# Side-chain replacements in a minibinder against a thiosulfate:glutathione sulfurtransferase-like protein

The binder covers a surface made up of a short helix, several loop segments and part of a strand on a thiosulfate:glutathione sulfurtransferase-like protein from Neopterygii. It is a 70-residue minibinder that meets this surface with two helices and an N-terminal loop.

Target sequence: MASTVPLDISYADLKALLEKNQGVFLVDVRSKEEVDRGRIPGSINIPLDTVEAALKMDPADFTHKYGISKPPLDAPHLVFHCQMGRRGAVARDKARQLGYVSAQNYPGAYSEWAAKTKK

Starting binder sequence: QHPDDMSEETIQRVHQELTNMIRYYRREARQATSRRARRRFRRNLRYARRLMRAHLRYRRAKAARERAQQ

The two are predicted to dock like this:
Amino acid sequence: MASTVPLDISYADLKALLEKNQGVFLVDVRSKEEVDRGRIPGSINIPLDTVEAALKMDPADFTHKYGISKPPLDAPHLVFHCQMGRRGAVARDKARQLGYVSAQNYPGAYSEWAAKTKK
Amino acid sequence: QHPDDMSEETIQRVHQELTNMIRYYRREARQATSRRARRRFRRNLRYARRLMRAHLRYRRAKAARERAQQ
Repeated sequence: MASTVPLDISYADLKALLEKNQGVFLVDVRSKEEVDRGRIPGSINIPLDTVEAALKMDPADFTHKYGISKPPLDAPHLVFHCQMGRRGAVARDKARQLGYVSAQNYPGAYSEWAAKTKK
Repeated sequence: QHPDDMSEETIQRVHQELTNMIRYYRREARQATSRRARRRFRRNLRYARRLMRAHLRYRRAKAARERAQQ
């Protein structure tokens, strides 16, 4: 059986990864304007329409443009998210097509994160 | 002054990120209980080390350019 890493990651598991600083790459595929209104701490913004080009970049160019290292193809913790979950799933699927075999979507996305971290 | 250069803050953040990745992948490779998992983490370790070497080259080149402009 050629099972893959689960397609989705929960709020609790994502929060734990971020708190433990265990090599997580968290990519927010929303527009710059959406991110300017609020973001998940530790995320980087790569809008959905540019994700494929970003993941095809030479690693040095990626680092120069985004200010973080480029994930390896088999990174254990590469997570995409958006506002409500749909765009993040599209980005995850595109990344998996490019060889990022463990890419996941956070389906609760920024809307869930904001609700659970604000009161 | 090069408008596309990373700031010193970004250079230091990327360096720390790569240090953390190297430490994490090395540890996981040592602790792996299967050959497939061990190969995965060793491959990721080689990748992270390659990125660190490239990052250090960039850092040195930027510093040399800045000294030449004094």

All structures and effects on binding are computed, and none has been tested experimentally. Each variant is built on the running best and compared with it.

## L51R

Binder Leu51, in helix 2, rests against target Pro59. Following L51R, the target is predicted to be bound less well than by the starting design. No reliable binding pose emerges, possibly because a long, charged side chain suits the nonpolar proline ring poorly.

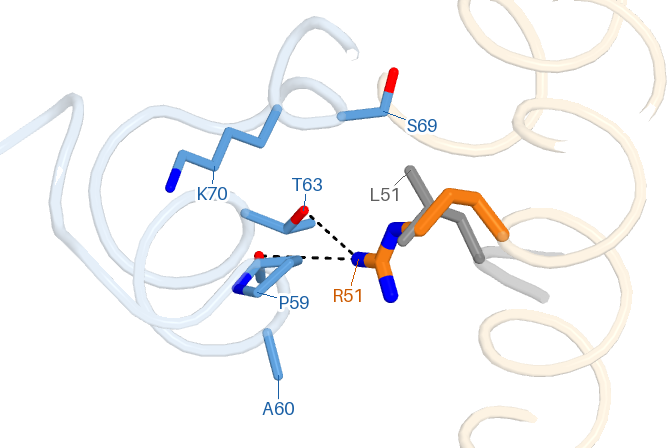
L51R near target Pro59, Thr63 and Ser69, with the old side chain gray, the new one orange and target residues blue. In every panel, a dashed line is a polar contact in that particular model; the description keeps to bonds found in a majority of the models.

## D5G/L18F/Y24F

Binder Leu18 packs against target Ser69, while Asp5 grazes target His64 and Tyr24 grazes target Gln22, Pro76 and His77. When D5G/L18F/Y24F is modeled, the complex is destabilized. The binder's placement becomes uncertain. Crowding by the larger Phe18 is one possibility, but the replacements are not separated here.

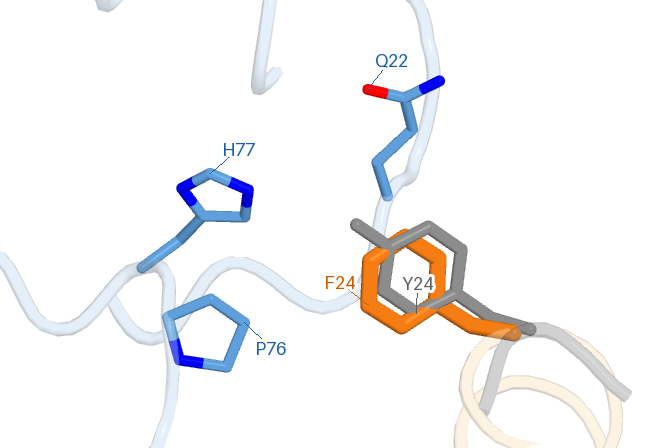
Y24F beside target Gln22, Pro76 and His77, with the variant laid onto the earlier pose.

## N20R

Binder Asn20, in helix 1, only brushes target Asn21. The N20R variant's affinity is estimated to be higher than that of the running best, and it is carried forward. Arg20 makes similarly marginal contact, so the contacts do not explain the gain.

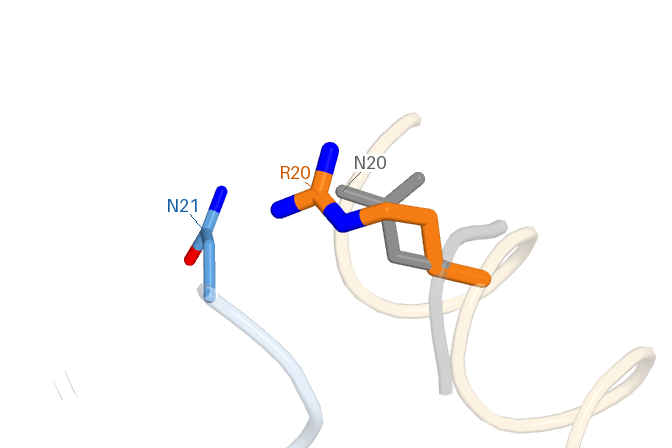
N20R beside target Asn21.

## D4H/Y25I/Y47W

Binder Asp4 forms a backbone hydrogen bond to target His64, and Tyr25 skims target Pro72 and Pro76. Binder Tyr47 lies along target Lys70, Pro71 and Pro72, hydrogen-bonding to the Lys70 backbone. Once D4H/Y25I/Y47W is introduced, the design is expected to become a far weaker binder. It has no well-defined pose. Losing the Tyr47 hydroxyl may contribute, although any of the replacements could be responsible.

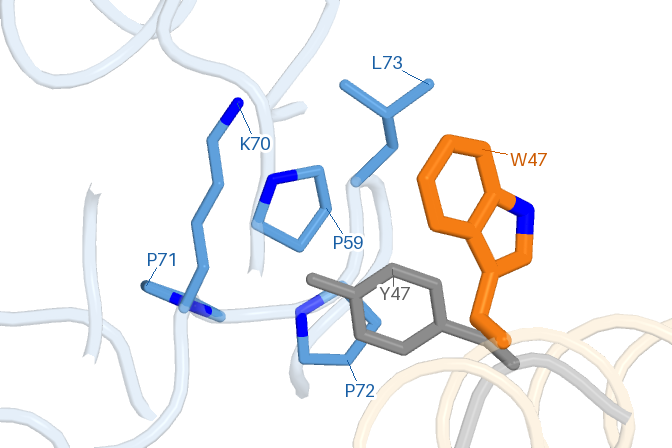
Y47W near target Lys70, Pro71 and Pro72, with the variant laid onto the earlier pose.

## Y24F

Binder Tyr24, in helix 1, has no consistent target contact in the running best. Following Y24F, the target is predicted to be bound far more weakly. The complex cannot be modeled reliably, and the contacts offer no reason why removing a hydroxyl costs so much.

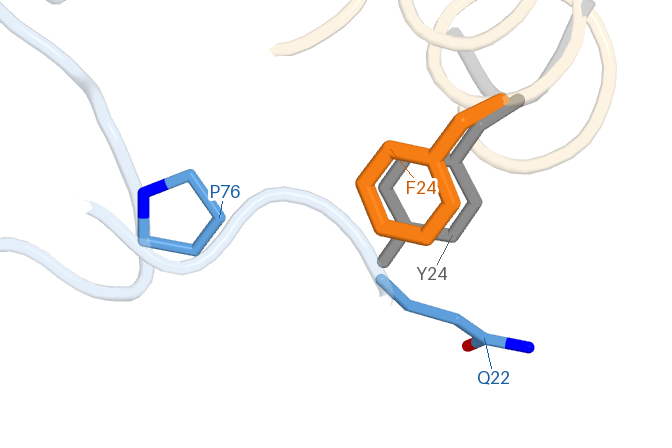
Y24F near target Gln22 and Pro76.

## E17N

Binder Glu17, in helix 1, sits against target Ile68 and Ser69 and hydrogen-bonds to both the backbone and side chain of that serine. When E17N is modeled, the complex is stabilized, and the replacement joins N20R in the running best.

Asn17 keeps both hydrogen bonds and the Ile68 contact. Further along the helix, Arg20 gains a backbone hydrogen bond to target Asn21, Met21 meets target Gly23, and Tyr24 meets target Asn21. The shorter, neutral side chain may let helix 1 settle closer while still satisfying the serine.

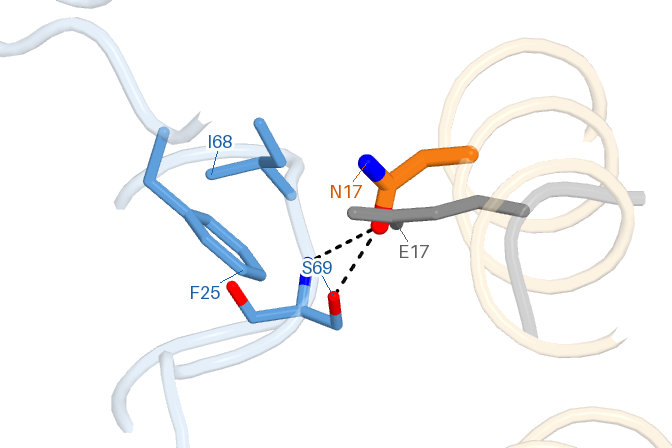
E17N beside target Phe25, Ile68 and Ser69.

## R27I/F41M/Y47E

Binder Arg27 hydrogen-bonds to the backbone of target Asn21, and Phe41 just reaches target Pro76. Binder Tyr47 contacts target Lys70 and Pro72 and bonds to the Lys70 backbone. The R27I/F41M/Y47E variant's affinity is estimated to be far lower than that of the running best. No dependable pose is found. Isoleucine cannot reproduce the arginine's hydrogen bond and glutamate lacks the tyrosine ring, so either loss could matter.

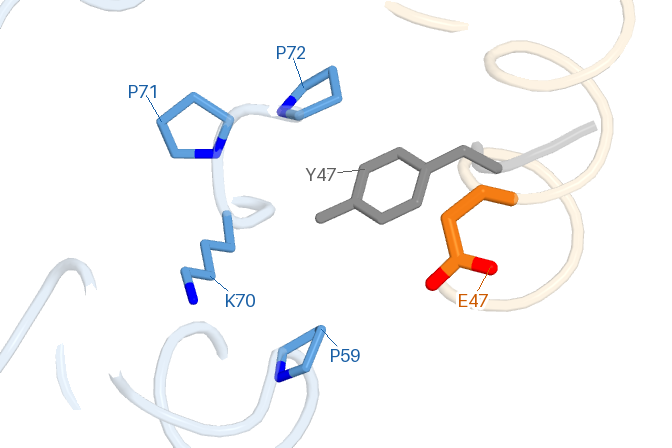
Y47E near target Pro59, Lys70, Pro71 and Pro72.

## Y24F in the E17N background

Binder Tyr24 now lies against target Asn21, Gln22, Gly23 and Pro76, with a hydrogen bond to the Gln22 backbone. Once Y24F is introduced, predicted binding is neither clearly tighter nor weaker, and the running best stays unchanged.

Phe24 keeps the same packing without the hydrogen bond, suggesting that the ring matters more than the hydroxyl here. The same replacement is very costly before E17N, so its effect depends on the surrounding design.

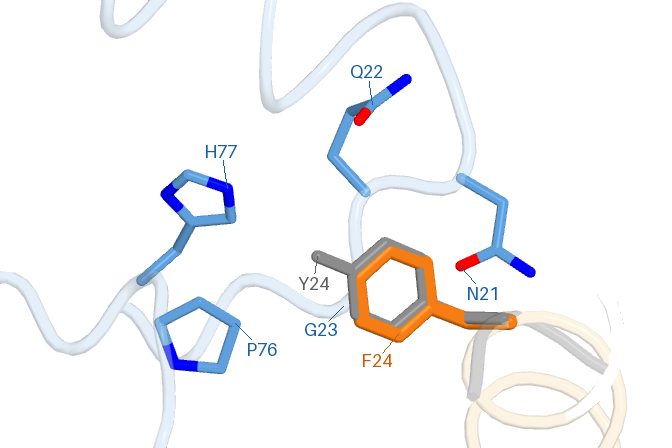
Y24F beside target Asn21, Gln22, Gly23 and Pro76.

## D4Y/Y24F/A48F

Binder Asp4 has its backbone hydrogen bond to target His64, Tyr24 covers target Asn21 through Gly23 and Pro76, and Ala48 in helix 2 makes no steady contact. Following D4Y/Y24F/A48F, the target is predicted to be bound far better, and this variant becomes the running best.

Tyr4 packs against target His64 and Lys65, Phe24 preserves its packing, and Phe48 reaches target Phe25, Ser69 and Pro72. Binder Tyr47 gains target Pro59, while binder Met6, Leu18 and Arg40 lose contact with target Thr63, Ser69 and Asp74, respectively. Because Y24F alone changes little in this background, surface buried by the new rings at 4 and 48 is the likely benefit, though their shares are unknown.

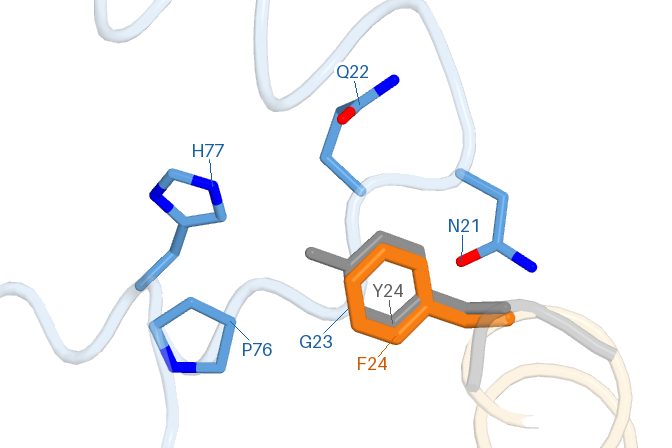
Y24F among target Asn21, Gln22, Gly23, Pro76 and His77.

## Y4N/N44A/F48A

Binder Tyr4 contacts target His64 and Lys65, and Phe48 contacts target Phe25, Ser69 and Pro72. Binder Asn44 touches target Pro72 and hydrogen-bonds to target Asp74. When Y4N/N44A/F48A is modeled, the complex is strongly destabilized. The binder has no settled position, plausibly because these smaller side chains give up aromatic packing and a hydrogen bond together.

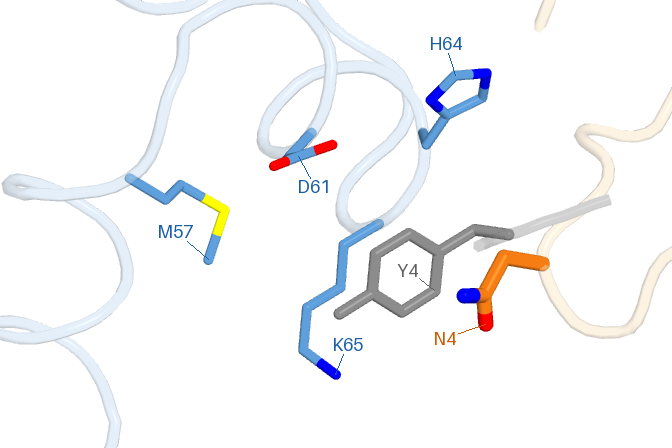
Y4N near target Asp61, His64 and Lys65.

## M6Q/R20P/R27K

Binder Met6 rests on target His64, while Arg20 and Arg27 both hydrogen-bond with target Asn21. The M6Q/R20P/R27K variant's estimated affinity is far below that of the running best. Gln6 and Lys27 make no steady contact, Pro20 scarcely reaches Asn21, and binder Phe24 loses that residue. Proline may distort helix 1, but its effect is not isolated.

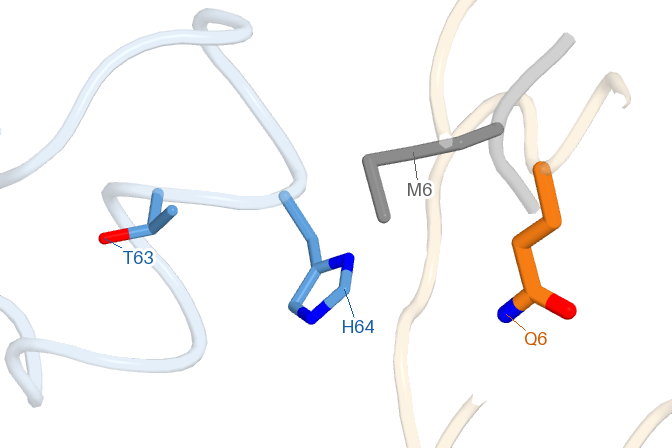
M6Q beside target Thr63 and His64.

## R20P/M21L/F24Y

Binder Arg20 engages target Asn21, Met21 contacts target Gly23 and Phe25, and Phe24 covers target Asn21 through Gly23 and Pro76. Once R20P/M21L/F24Y is introduced, the design is predicted to become a much weaker binder.

Leu21 keeps the methionine's partners, but Pro20 and Tyr24 barely reach the target, and binder Arg27 loses its hydrogen bond. Packing gained elsewhere does not compensate. Proline, which lacks the backbone NH that holds a helix together, is again a plausible but unproven cause.

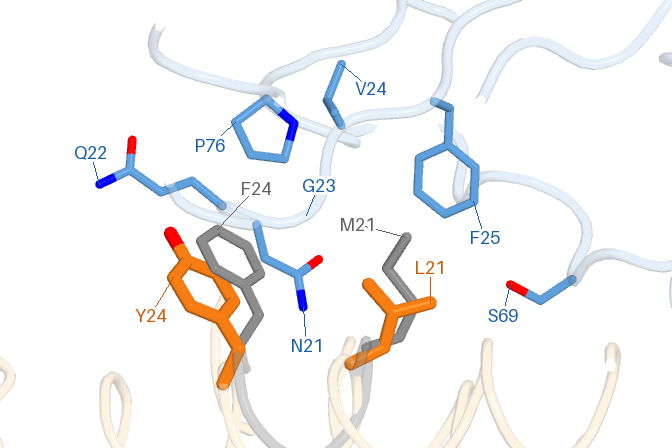
F24Y and M21L near target Asn21, Gln22, Gly23, Phe25 and Pro76.

## F48P

Binder Phe48 packs among target Phe25, Ser69 and Pro72. Following F48P, the target is expected to be bound far less well. No reliable pose remains. Proline removes the aromatic ring and probably disturbs helix 2, so packing alone may not account for the loss.

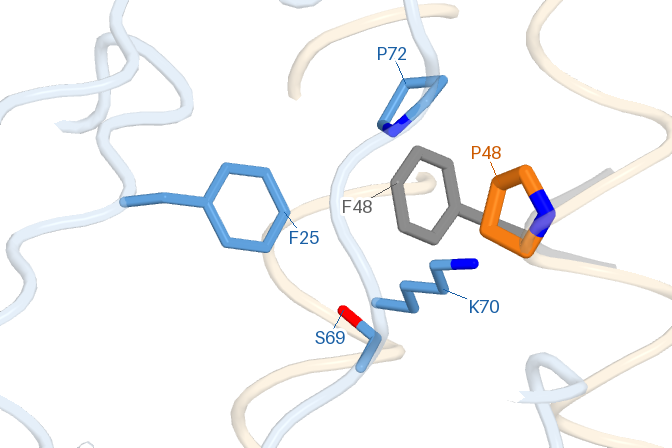
F48P near target Phe25, Ser69 and Pro72, with the variant laid onto the earlier pose.

## F24L

Binder Phe24 spans target Asn21, Gln22, Gly23 and Pro76. When F24L is modeled, the complex is greatly destabilized. Leu24 only brushes Gln22 and Gly23. Binder Arg20 and Arg27 lose their hydrogen bonds to target Asn21, and Asn17 loses target Ile68, although helix 2 gains some packing. A broad, flat ring appears to seat helix 1 against this loop in a way that branched leucine cannot.

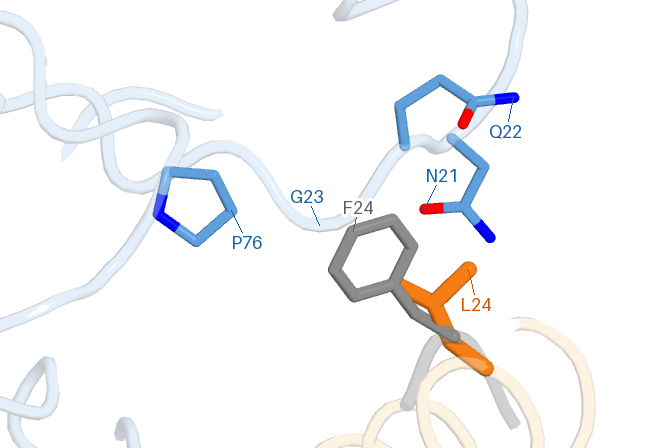
F24L beside target Asn21, Gln22, Gly23 and Pro76.

## P3K

Binder Pro3, in the N-terminal loop, grazes target Asp61. The P3K variant's affinity is estimated to be close to that of the running best, and it is not retained. Lys3 makes no consistent contact, which suggests a peripheral position.

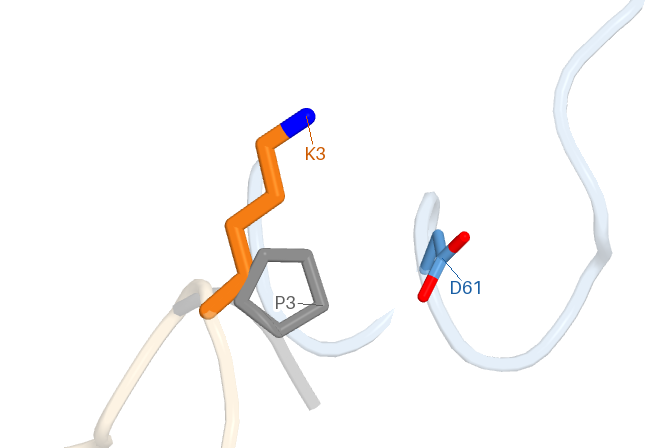
P3K near target Asp61.

## P3K/F24L/Y47F

Binder Pro3 lies near target Asp61, and Phe24 covers the target's Asn21 loop. Binder Tyr47 contacts target Pro59 and Pro72 and bonds to the Lys70 backbone. Once P3K/F24L/Y47F is introduced, computed binding becomes far weaker.

Lys3 forms a salt bridge with Asp61, and Phe47 packs against target Pro59 and Lys70 through Pro72 without the hydrogen bond. Leu24 makes only marginal contact, and binder Arg20 and Arg27 again lose their bonds to Asn21. The resemblance to F24L alone suggests that leucine is enough to explain the loss, leaving the effect of Y47F unresolved.

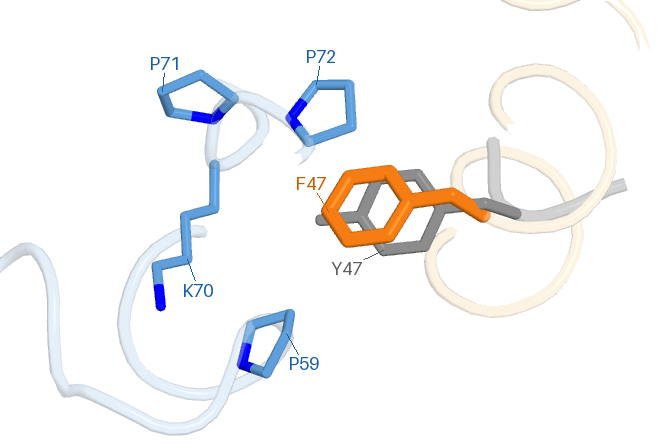
Y47F beside target Pro59, Lys70, Pro71 and Pro72.

## N17L

Binder Asn17 touches target Ile68 and hydrogen-bonds to the backbone and side chain of target Ser69. Following N17L, the target is predicted to be bound much more weakly. The binder cannot be placed with confidence. Leucine is similar in size but nonpolar, so the missing hydrogen bonds are the likely cause.

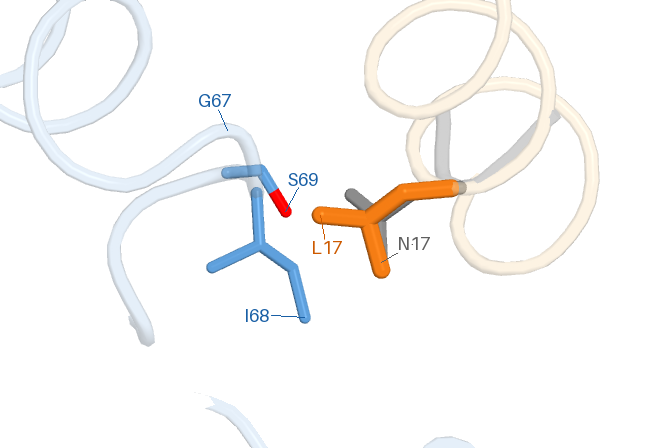
N17L near target Gly67, Ile68 and Ser69, with the variant laid onto the earlier pose.

## Final design and the target's preferences

The best design overall is D4Y/E17N/N20R/Y24F/A48F. It is predicted to bind far better than the starting design, and its interface is modeled with confidence.

Final binder sequence: QHPYDMSEETIQRVHQNLTRMIRFYRREARQATSRRARRRFRRNLRYFRRLMRAHLRYRRAKAARERAQQ

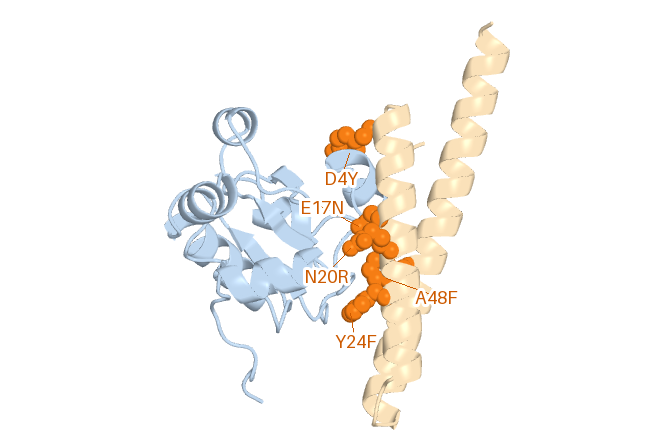
The final complex, with the target pale blue, the binder pale orange and side chains that differ from the start as orange spheres.

On binder helix 1, the predictions favor a short, neutral hydrogen-bonding side chain at 17 facing target Ser69, and an aromatic ring at 24 across target Asn21 through Gly23 and Pro76. Arginine is preferred to asparagine at 20 and, with Arg27, engages target Asn21 in the final model.

On helix 2, the favored design places Phe48 against target Phe25, Ser69 and Pro72, with Tyr47 bonding to the target Lys70 backbone and Asn44 to target Asp74. In the binder's N-terminal loop, Tyr4 covers target His64 and Lys65. Support for positions 4, 27, 44 and 47 is less direct, because they change only in combination with others.

The predictions disfavor leucine at 17 or 24, arginine at 51, and proline within the helices, at 48 and probably at 20. Overall, they favor aromatic rings laid against the target's surface, alongside polar side chains that hydrogen-bond to the exposed backbone of its loops.